Redesigning a minibinder against a YybH family protein

The target is a YybH family protein from Actinomycetes.

Target sequence: MSVNTKQYSDEVQKLIEFEQAIQWQWSTGDPTGYMEVLAEDVTYFDPVAEYLVVGRDALIKHWERISGEVGITRQEYLNEVAHPNEAGDEVVLAYNFNTYQKDENGEEKLFLSWNISIVFRKINGEWKIVHGNWAQRHTLDLATTRQ

Starting binder sequence: SRREELRREAEESLEELRRRGVSPEDVEYARQTFKDFFANAPKASDDGLGRYVALLIDKFEYLFLLLR

Computed backbone of the complex, before any changes:
């Protein structure tokens, strides 16, 4: 929702919007948006994988096994920042991320929260993910929905 | 079934929280969160369900046991 202030180039702003769209596809059970943009040598930390996942094929197999519709009704970006390099061919994207689902009364309730970083690199004119980390957030921000 | 195993795993984690001295109010919060999760995921795959149950168990251990 709130993007921190300033002005990214049009290309970086489009990348941010693209990542948000493929994140929504994942949240609703469809991992293919992310899978289509993985670099061949991608690396990834996933909270339910004990070690770094290495390589596009391994990460696709991992995500195919664990993805699915789990009832997320809304997602929320907080504190999103993009760090483009000077060459214009790499962006580090970092944000806090909340997911919501409905309670018994049909009202949205915080489900799981994340701290996320994703490294995009432009390869042959296309933005690819070369590294990512999806970490469960266990901070005081969980207390705002609980306490 | 796998869903029944996962519900049992969630119940075991709730009982462990209680045994370790977590307040009844906090245990009930965790119980309700598991209940809401299972109600919202009728079509989730077994591995997807397992992932989220593990994440919720880890969440409540962190919140209620590691911060004590």
């Amino acid at each position: 929702m709130s993007v921190n202030t300033k002005q990214y180039s049009d290309e970086v702003q489009k990348l941010i919007e693209f990542e948000q769209a493929i994140q929504w596809q994942w949240s609703t059970g469809d991992p293919t948006g992310y899978m289509e943009v993985l670099a061949e040598d991608v690396t990834y930390f996933d909270p339910v994988a004990e070690y770094l996942v290495v390589g596009r094929d391994a990460l696709i197999k991992h995500w195919e096994r664990i993805s699915g519709e789990v009832g997320i009704t809304r997602q929320e970006y907080l504190n999103e920042v993009a760090h483009p390099n000077e060459a214009g061919d790499e962006v580090v994207l970092a944000y806090n991320f909340n997911t919501y689902q409905k309670d018994e009364n049909g009202e949205e309730k915080l489900f799981l929260s994340w701290n996320i970083s994703i490294v995009f690199r432009k390869i042959n004119g296309e933005w690819k993910i070369v590294h990512g980390n999806w970490a469960q957030r266990h901070t005081l921000d969980l207390a705002t929905t609980r306490q | 079934s796998r869903r029944e195993e996962l519900r049992r795993e969630a119940e075991e984690s709730l009982e462990e929280l209680r045994r370790r001295g977590v307040s009844p109010e906090d245990v009930e919060y965790a119980r309700q969160t598991f209940k809401d999760f299972f109600a919202n995921a009728p079509k989730a795959s077994d591995d997807g369900l397992g992932r989220y149950v593990a994440l919720l168990i880890d969440k409540f251990e962190y919140l209620f046991l590691l911060l004590r």

Every structure and every statement about binding here comes from computation rather than from experiment.

The first mutant carries the binder swap p.Asp47Trp, which is predicted to stabilize the complex. Asp47, in the binder's third helix, forms a salt bridge with target Arg65. Tryptophan gives up that charge pair but stays against the arginine, while binder Tyr29 loses its contact with target Arg146. A broad aromatic ring can lie favorably along an arginine side chain, which may more than repay the lost salt bridge. This mutant becomes the incumbent, the design on which further swaps are made and against which they are judged.

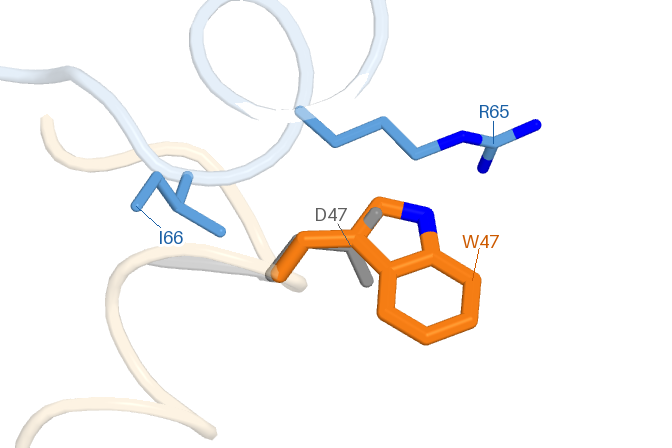
The swap p.Asp47Trp beside target Arg65 and Ile66, with the old side chain in gray, the new one in orange and target residues in blue. Each close-up shows one of several predicted models, with close polar atoms joined by dashes; the discussion ignores those that don't recur across predictions.

With p.Arg51Tyr, one turn along the same helix, predicted affinity rises. Arg51 pairs with target Asp46 and rests against target Val48 and Ile66. Tyrosine keeps these neighbors, replaces the salt bridge with a hydrogen bond and also reaches target Trp114, although binder Lys43 parts from target Glu69. A ring tipped with a hydroxyl seems well matched to a hydrophobic patch bordered by an acid. Tyr51 joins Trp47 in the incumbent.

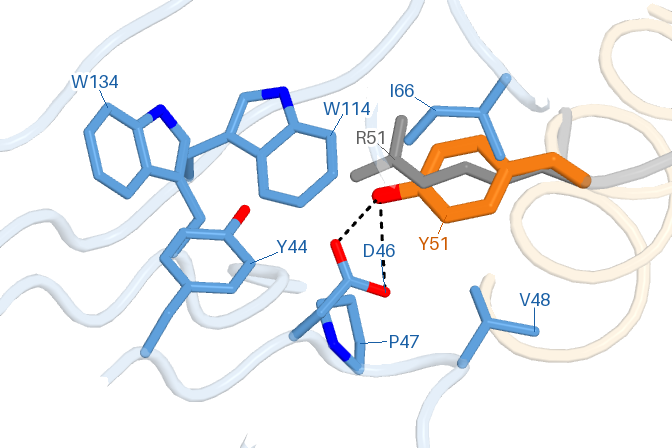
The swap p.Arg51Tyr among target residues including Asp46, Val48, Ile66 and Trp114.

In the second helix, p.Thr33Trp is predicted to destabilize the complex greatly. The hydrogen bond from Thr33 to target Lys109 gives way to packing against target Lys109, Leu110 and Phe111. Elsewhere, binder Lys59 loses its hydrogen bond to the backbone of target Phe111, and binder Leu63 leaves target His138. The bulky ring may gain local contact at the cost of unseating the third helix. Thr33 stays.

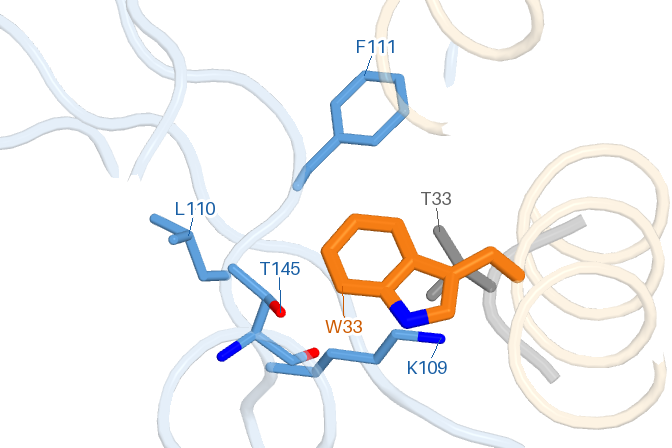
The swap p.Thr33Trp with target Lys109, Leu110, Phe111 and Thr145.

The next mutant is p.Tyr51Phe, and predicted affinity falls sharply. Phenylalanine still touches target Val48 and Ile66, but it loses the hydrogen bond to target Asp46 and the packing against that residue and target Trp114. Binder Ser45 also loses its bond to the backbone of target Arg65, and a new salt bridge from binder Asp26 to target Arg146 does not compensate. Since the swap removes only a hydroxyl, that group appears central to the value of Tyr51, which is retained.

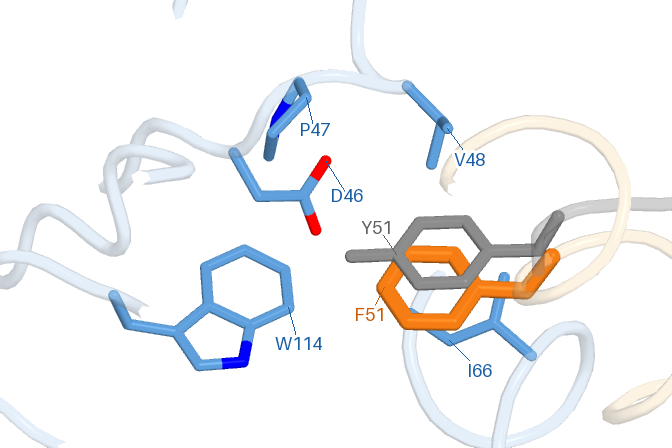
The swap p.Tyr51Phe with target Asp46, Val48, Ile66 and Trp114.

Combining p.Thr33Glu, p.Ala44Lys and p.Tyr62Asn is predicted to destabilize the complex strongly. Binder Glu33 turns the hydrogen bond with target Lys109 into a salt bridge. In the binder loop, Ala44 grazes target Glu69 and Val70, whereas Lys44 finds no lasting partner. Asn62, in the third helix, meets target His138 as the larger tyrosine does. Binder Ser45 and Leu63 lose their holds on the target. No swap can be blamed separately, and the incumbent stands.

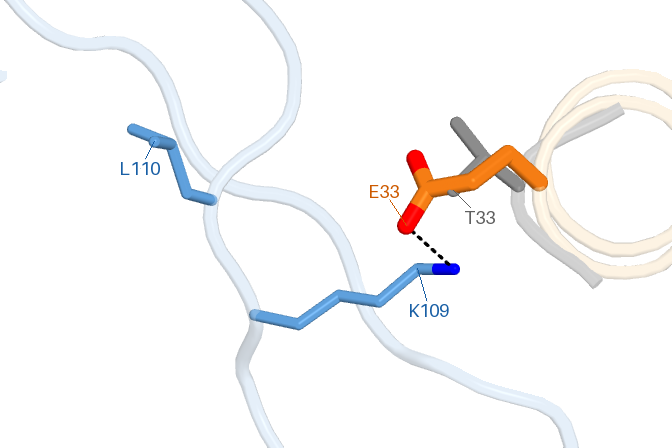
The swap p.Thr33Glu beside target Lys109 and Leu110.

Predicted affinity falls with p.Asp36Lys, a charge reversal in the second helix. Asp36 lies against target Asp103 and forms a salt bridge with target Lys109. Lysine touches both, but now sets a positive charge beside the target's lysine, which also loses its hydrogen bond to binder Thr33. Disruption of this small polar network probably explains the decline, and the swap is dropped.

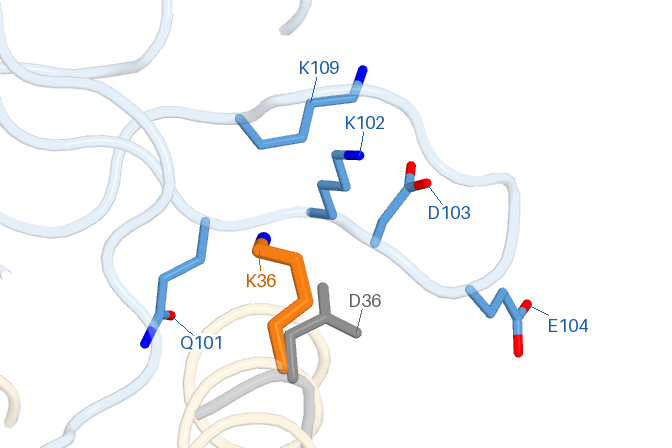
The swap p.Asp36Lys near target Gln101 through Glu104 and Lys109.

The swap p.Leu56Ser is predicted to destabilize the complex severely. Leu56, in the middle of the third helix, nestles against target Phe111 and Leu112. The serine mutant cannot be placed reliably on the target, so its contacts are unknown. A small polar side chain would presumably cover this hydrophobic surface poorly. The incumbent keeps leucine.

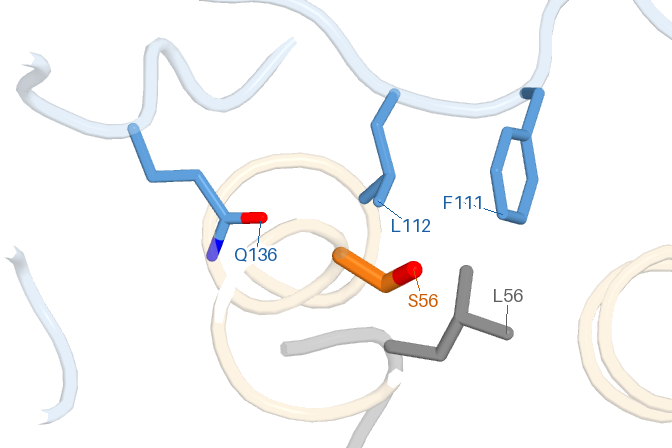
The swap p.Leu56Ser, laid onto the incumbent's pose, with target Phe111, Leu112 and Gln136.

When p.Asp36Asn, p.Phe37Val and p.Gly50Ala are made together, predicted affinity falls. Binder Asn36 trades the salt bridge with target Lys109 for contact with target Gln101 and a hydrogen bond to the backbone of target Lys102, the very interactions that binder Asn40 now loses. Binder Phe37 spans target Val70 and Phe111, but valine reaches only the latter. Position 50, in the third helix, has no lasting contact either way. Reduced packing and competition between the asparagines are both plausible causes, and none of the swaps is kept.

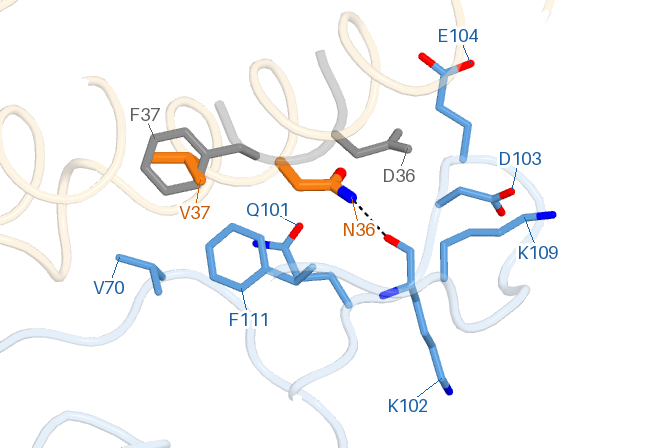
The swaps p.Asp36Asn and p.Phe37Val with target residues including Val70, Gln101, Lys102 and Phe111.

A mutant bearing p.Gln32Glu, p.Tyr51Phe and p.Tyr52Phe shows a large fall in predicted affinity. Gln32, in the second helix, only skims target Glu104 and Lys109, and glutamate puts a like charge near Glu104. Binder Phe51 again loses target Asp46 and Trp114. Binder Phe52 keeps the tyrosine's contacts with target Val70, Phe111 and Leu112 and adds target Trp26. Because p.Tyr51Phe is so costly alone, the result says little about its companions. The incumbent is unchanged.

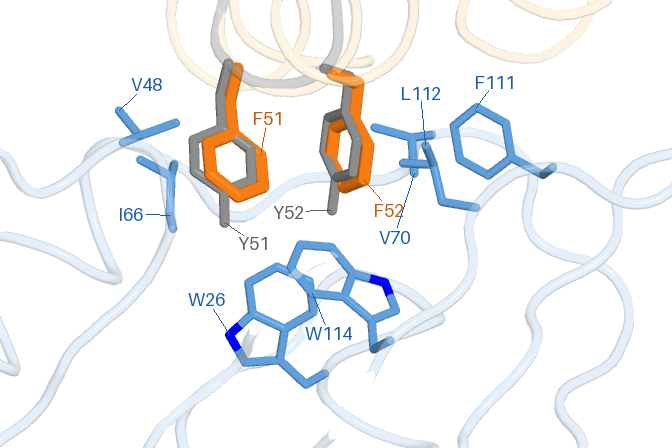
The swaps p.Tyr52Phe and p.Tyr51Phe amid target Trp26, Val48, Ile66, Val70, Phe111, Leu112 and Trp114.

With p.Asp58Ile, in the third helix, predicted affinity falls steeply. Asp58 forms hydrogen bonds with target Gln136 and His138, which an isoleucine side chain cannot do. The mutant yields no trustworthy bound arrangement, so the loss of a polar anchor is a likely explanation only. Aspartate remains.

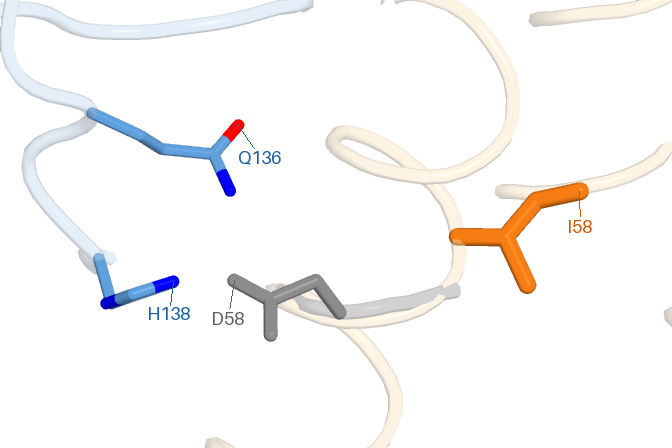
The swap p.Asp58Ile, superimposed on the incumbent's pose, with target Gln136 and His138.

Together, p.Asp36Asn, p.Leu63Val and p.Leu67Arg are predicted to stabilize the complex greatly. Binder Asn36 stays against target Asp103 and bonds to the backbone of target Lys102, while target Lys109 loses its links to binder positions 33 and 36. Near the end of the third helix, Val63 keeps leucine's contacts with target His138 and Leu140 but not Thr139. Binder Arg67 just brushes target His138, where Leu67 has no regular partner.

Other binder residues gain contacts: Phe60 meets target Leu140, and Tyr29 settles against target Asp141 and bonds to its backbone. A closer fit along this target loop may underlie the gain, although no single swap can take the credit. All three enter the incumbent alongside Trp47 and Tyr51.

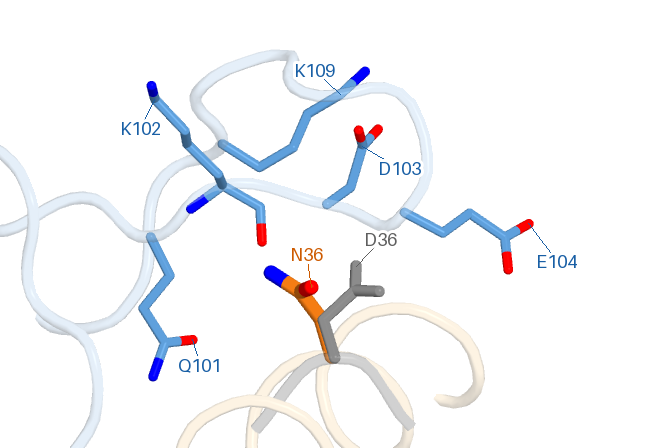
The swap p.Asp36Asn with target Gln101, Lys102, Asp103, Glu104 and Lys109.

On this new background, p.Tyr29Phe, p.Ser45Asp and p.Tyr51Pro make predicted affinity fall sharply. Phe29, in the second helix, loses tyrosine's hold on target Leu140 and Asp141, and Asp45, in the binder loop, lacks serine's hydrogen bond to the backbone of target Arg65. Binder Pro51 touches target Val48 and Ile66 but no longer Asp46, and the binder shifts on the target. Each swap removes a hydrogen-bonding hydroxyl, and proline may also distort the helix, so the causes cannot be separated. The mutant is discarded.

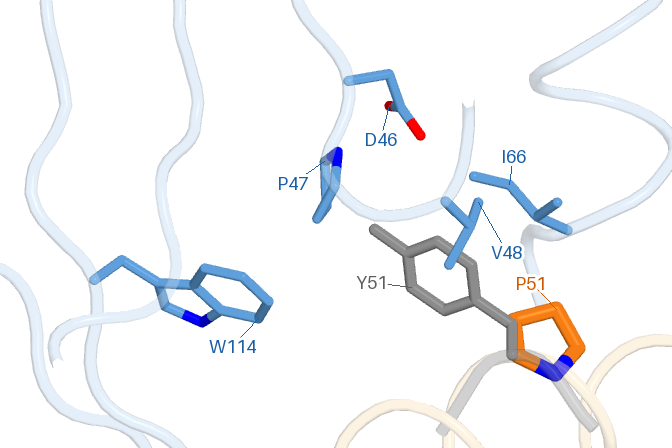
The swap p.Tyr51Pro with target Asp46, Val48, Ile66 and Trp114.

The set p.Lys35Asp, p.Leu56Tyr and p.Phe64Ile is predicted to destabilize the complex severely. In the incumbent, Lys35 of the second helix pairs with target Glu104, while Leu56 of the third covers target Phe111 and Leu112 and Phe64 touches target Leu140. No dependable model of the mutant complex emerges. Charge repulsion at 35, crowding at 56 and poorer packing at 64 are all possible, and the incumbent holds.

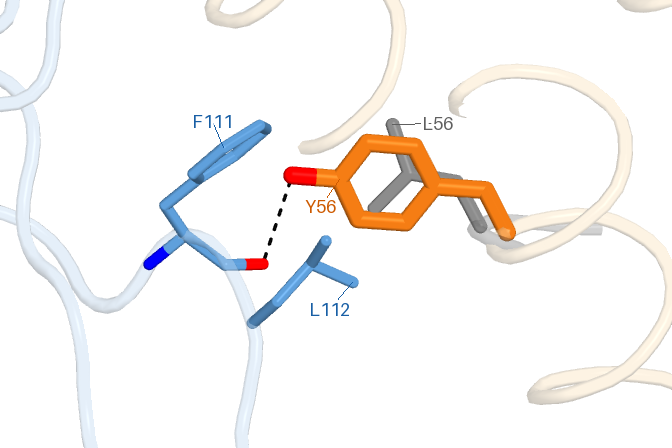
The swap p.Leu56Tyr beside target Phe111 and Leu112.

For p.Leu55Ile, in the third helix, predicted affinity falls. Leu55 sits among target Pro47, Val48, Leu112, Trp114 and Gln136, and its backbone bonds to that glutamine. Isoleucine preserves all of this except the contact with Pro47, but binder Tyr51 loses its hydrogen bond to target Asp46. Moving the side chain's branch nearer the backbone apparently disturbs both its own fit and its neighbor's. Leu55 is kept.

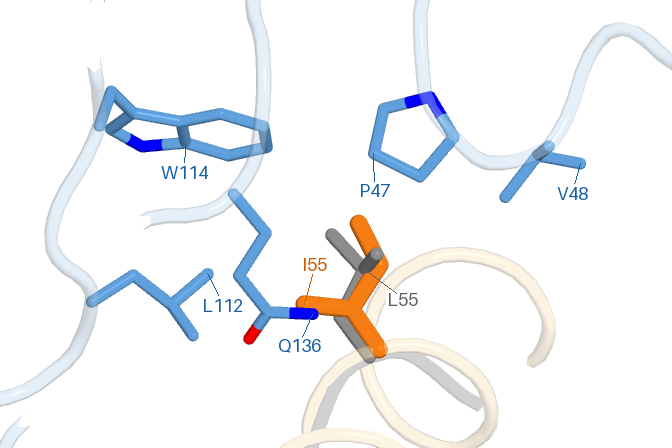
The swap p.Leu55Ile among target Pro47, Val48, Leu112, Trp114 and Gln136.

The mutant p.Asp58His is predicted to destabilize the complex. Histidine rests against target His138 but makes neither of aspartate's hydrogen bonds, to that residue or to target Gln136. Taken with the isoleucine result, this suggests that binder position 58 needs well-placed hydrogen-bond acceptors, and that polarity alone is not enough. Asp58 stays.

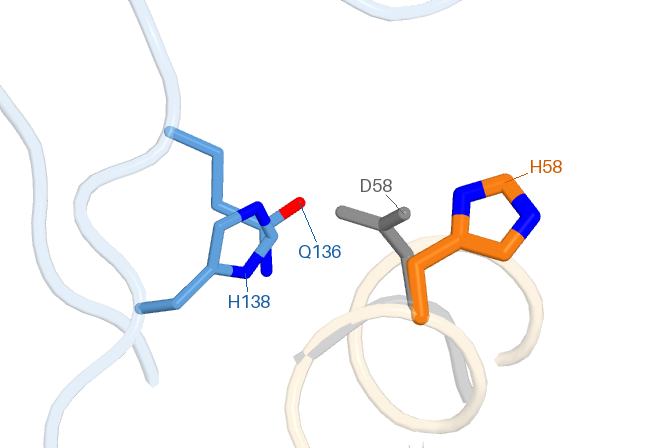
The swap p.Asp58His facing target Gln136 and His138.

Back in the second helix, p.Asn36Tyr makes predicted affinity fall. Tyrosine maintains the contact with target Asp103 but loses the hydrogen bond to the backbone of target Lys102. Its hydroxyl probably lies too far out to stand in for the short amide, and the incumbent retains Asn36.

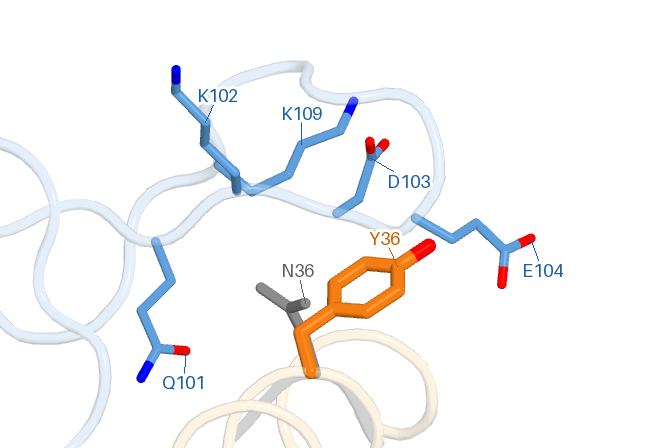
The swap p.Asn36Tyr near target Gln101 through Glu104 and Lys109.

Introducing p.Tyr29His, p.Ala41Leu and p.Tyr62Gln brings a large fall in predicted affinity. Binder His29 only grazes target Leu140 and loses tyrosine's packing and backbone hydrogen bond at target Asp141. In the binder loop, Ala41 touches target Val70, whereas the larger leucine makes no consistent contact. Binder Gln62 still meets target His138. The losses at 29 and 41 are the visible suspects, though neither is tested alone. None of these swaps is carried forward.

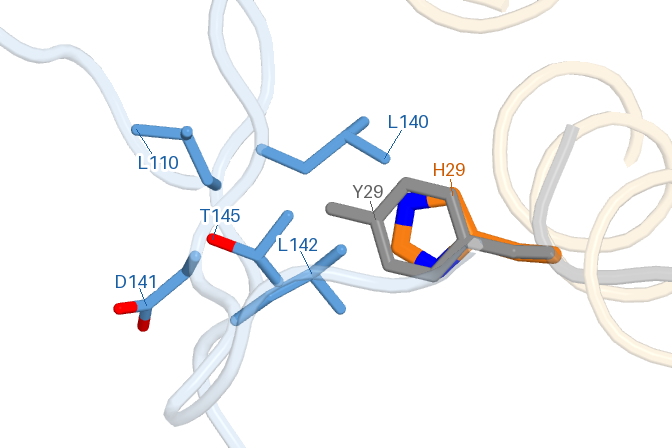
The swap p.Tyr29His with target residues including Leu140, Asp141 and Leu142.

The swap p.Tyr51Lys is predicted to destabilize the complex greatly. It removes the ring that lies against target Val48 and Ile66 and the hydroxyl that bonds to target Asp46. Lysine could in principle pair with the aspartate, but the mutant's placement is too uncertain to read any contacts. A flexible, charged chain seems a poor substitute for tyrosine, which remains.

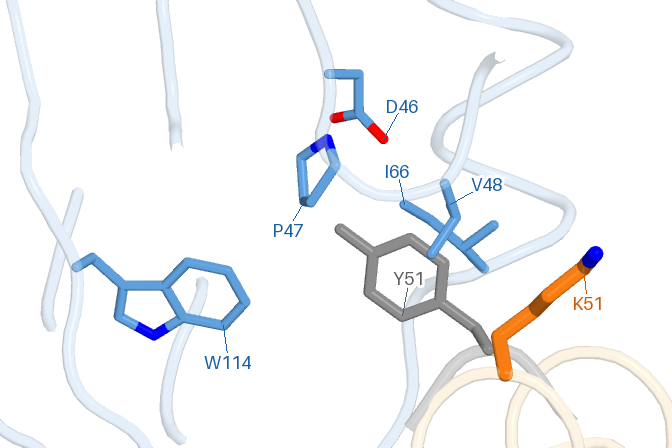
The swap p.Tyr51Lys with target Asp46, Val48, Ile66 and Trp114.

With p.Asp26Asn, p.Tyr51Arg and p.Phe64Leu, predicted affinity falls steeply. Position 26, in the second helix, has no persistent target contact before or after. Binder Arg51 touches target Val48 and Ile66 but does not engage Asp46. Binder Leu64 keeps the contact with target Leu140, although binder Phe60 loses it. The result agrees with the earlier preference for tyrosine over arginine at 51, but the other swaps may contribute. The incumbent stands.

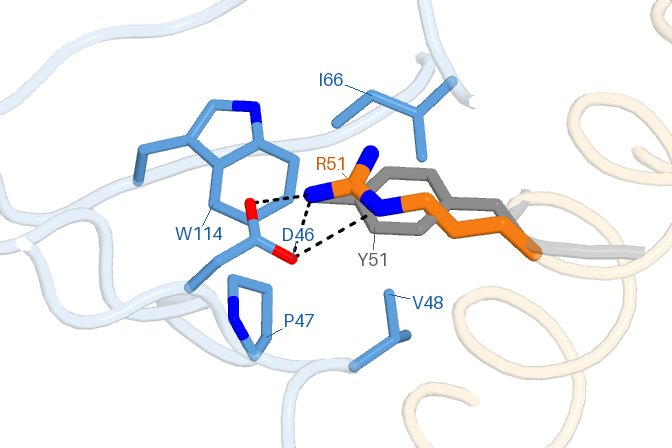
The swap p.Tyr51Arg with target Asp46, Val48, Ile66 and Trp114.

The best design overall carries p.Asp36Asn, p.Asp47Trp, p.Arg51Tyr, p.Leu63Val and p.Leu67Arg. Its interface is modelled with confidence, and its predicted affinity is far above that of the starting binder.

Final binder sequence: SRREELRREAEESLEELRRRGVSPEDVEYARQTFKNFFANAPKASDWGLGYYVALLIDKFEYVFLLRR

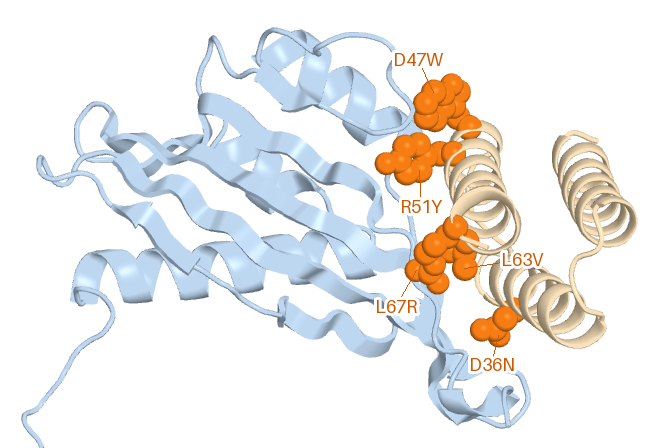
The whole final complex, with the target in pale blue, the binder in pale orange and the side chains that differ from the start as orange spheres.

Against this target, the predictions favor a binder whose third helix covers the hydrophobic surface formed by target Val48, Ile66, Val70, Phe111, Leu112 and Trp114. Binder Tyr51, Tyr52, Leu55 and Leu56 supply that cover, helped by Phe37 from the second helix. Leucine is preferred to isoleucine at 55 and to serine at 56. Polar anchors flank this core: binder position 51 does best with both a ring and a hydroxyl for target Asp46, and position 58 with an aspartate for target Gln136 and His138. At binder position 47, tryptophan against target Arg65 is favored over a salt-bridging aspartate.

Toward the edges, the favored design offers a short amide at 36 to the backbone of target Lys102 and a lysine at 35 to target Glu104. It also gathers binder Tyr29, Phe60, Val63 and Phe64 around target Leu140, although the evidence for that cluster and for Lys35 comes only from modelled contacts and combined swaps. The predictions argue against a bulky ring at binder position 33, lysine or tyrosine at 36, and any swap that gives up the hydrogen bonds at 51 or 58, even when a new contact appears in return.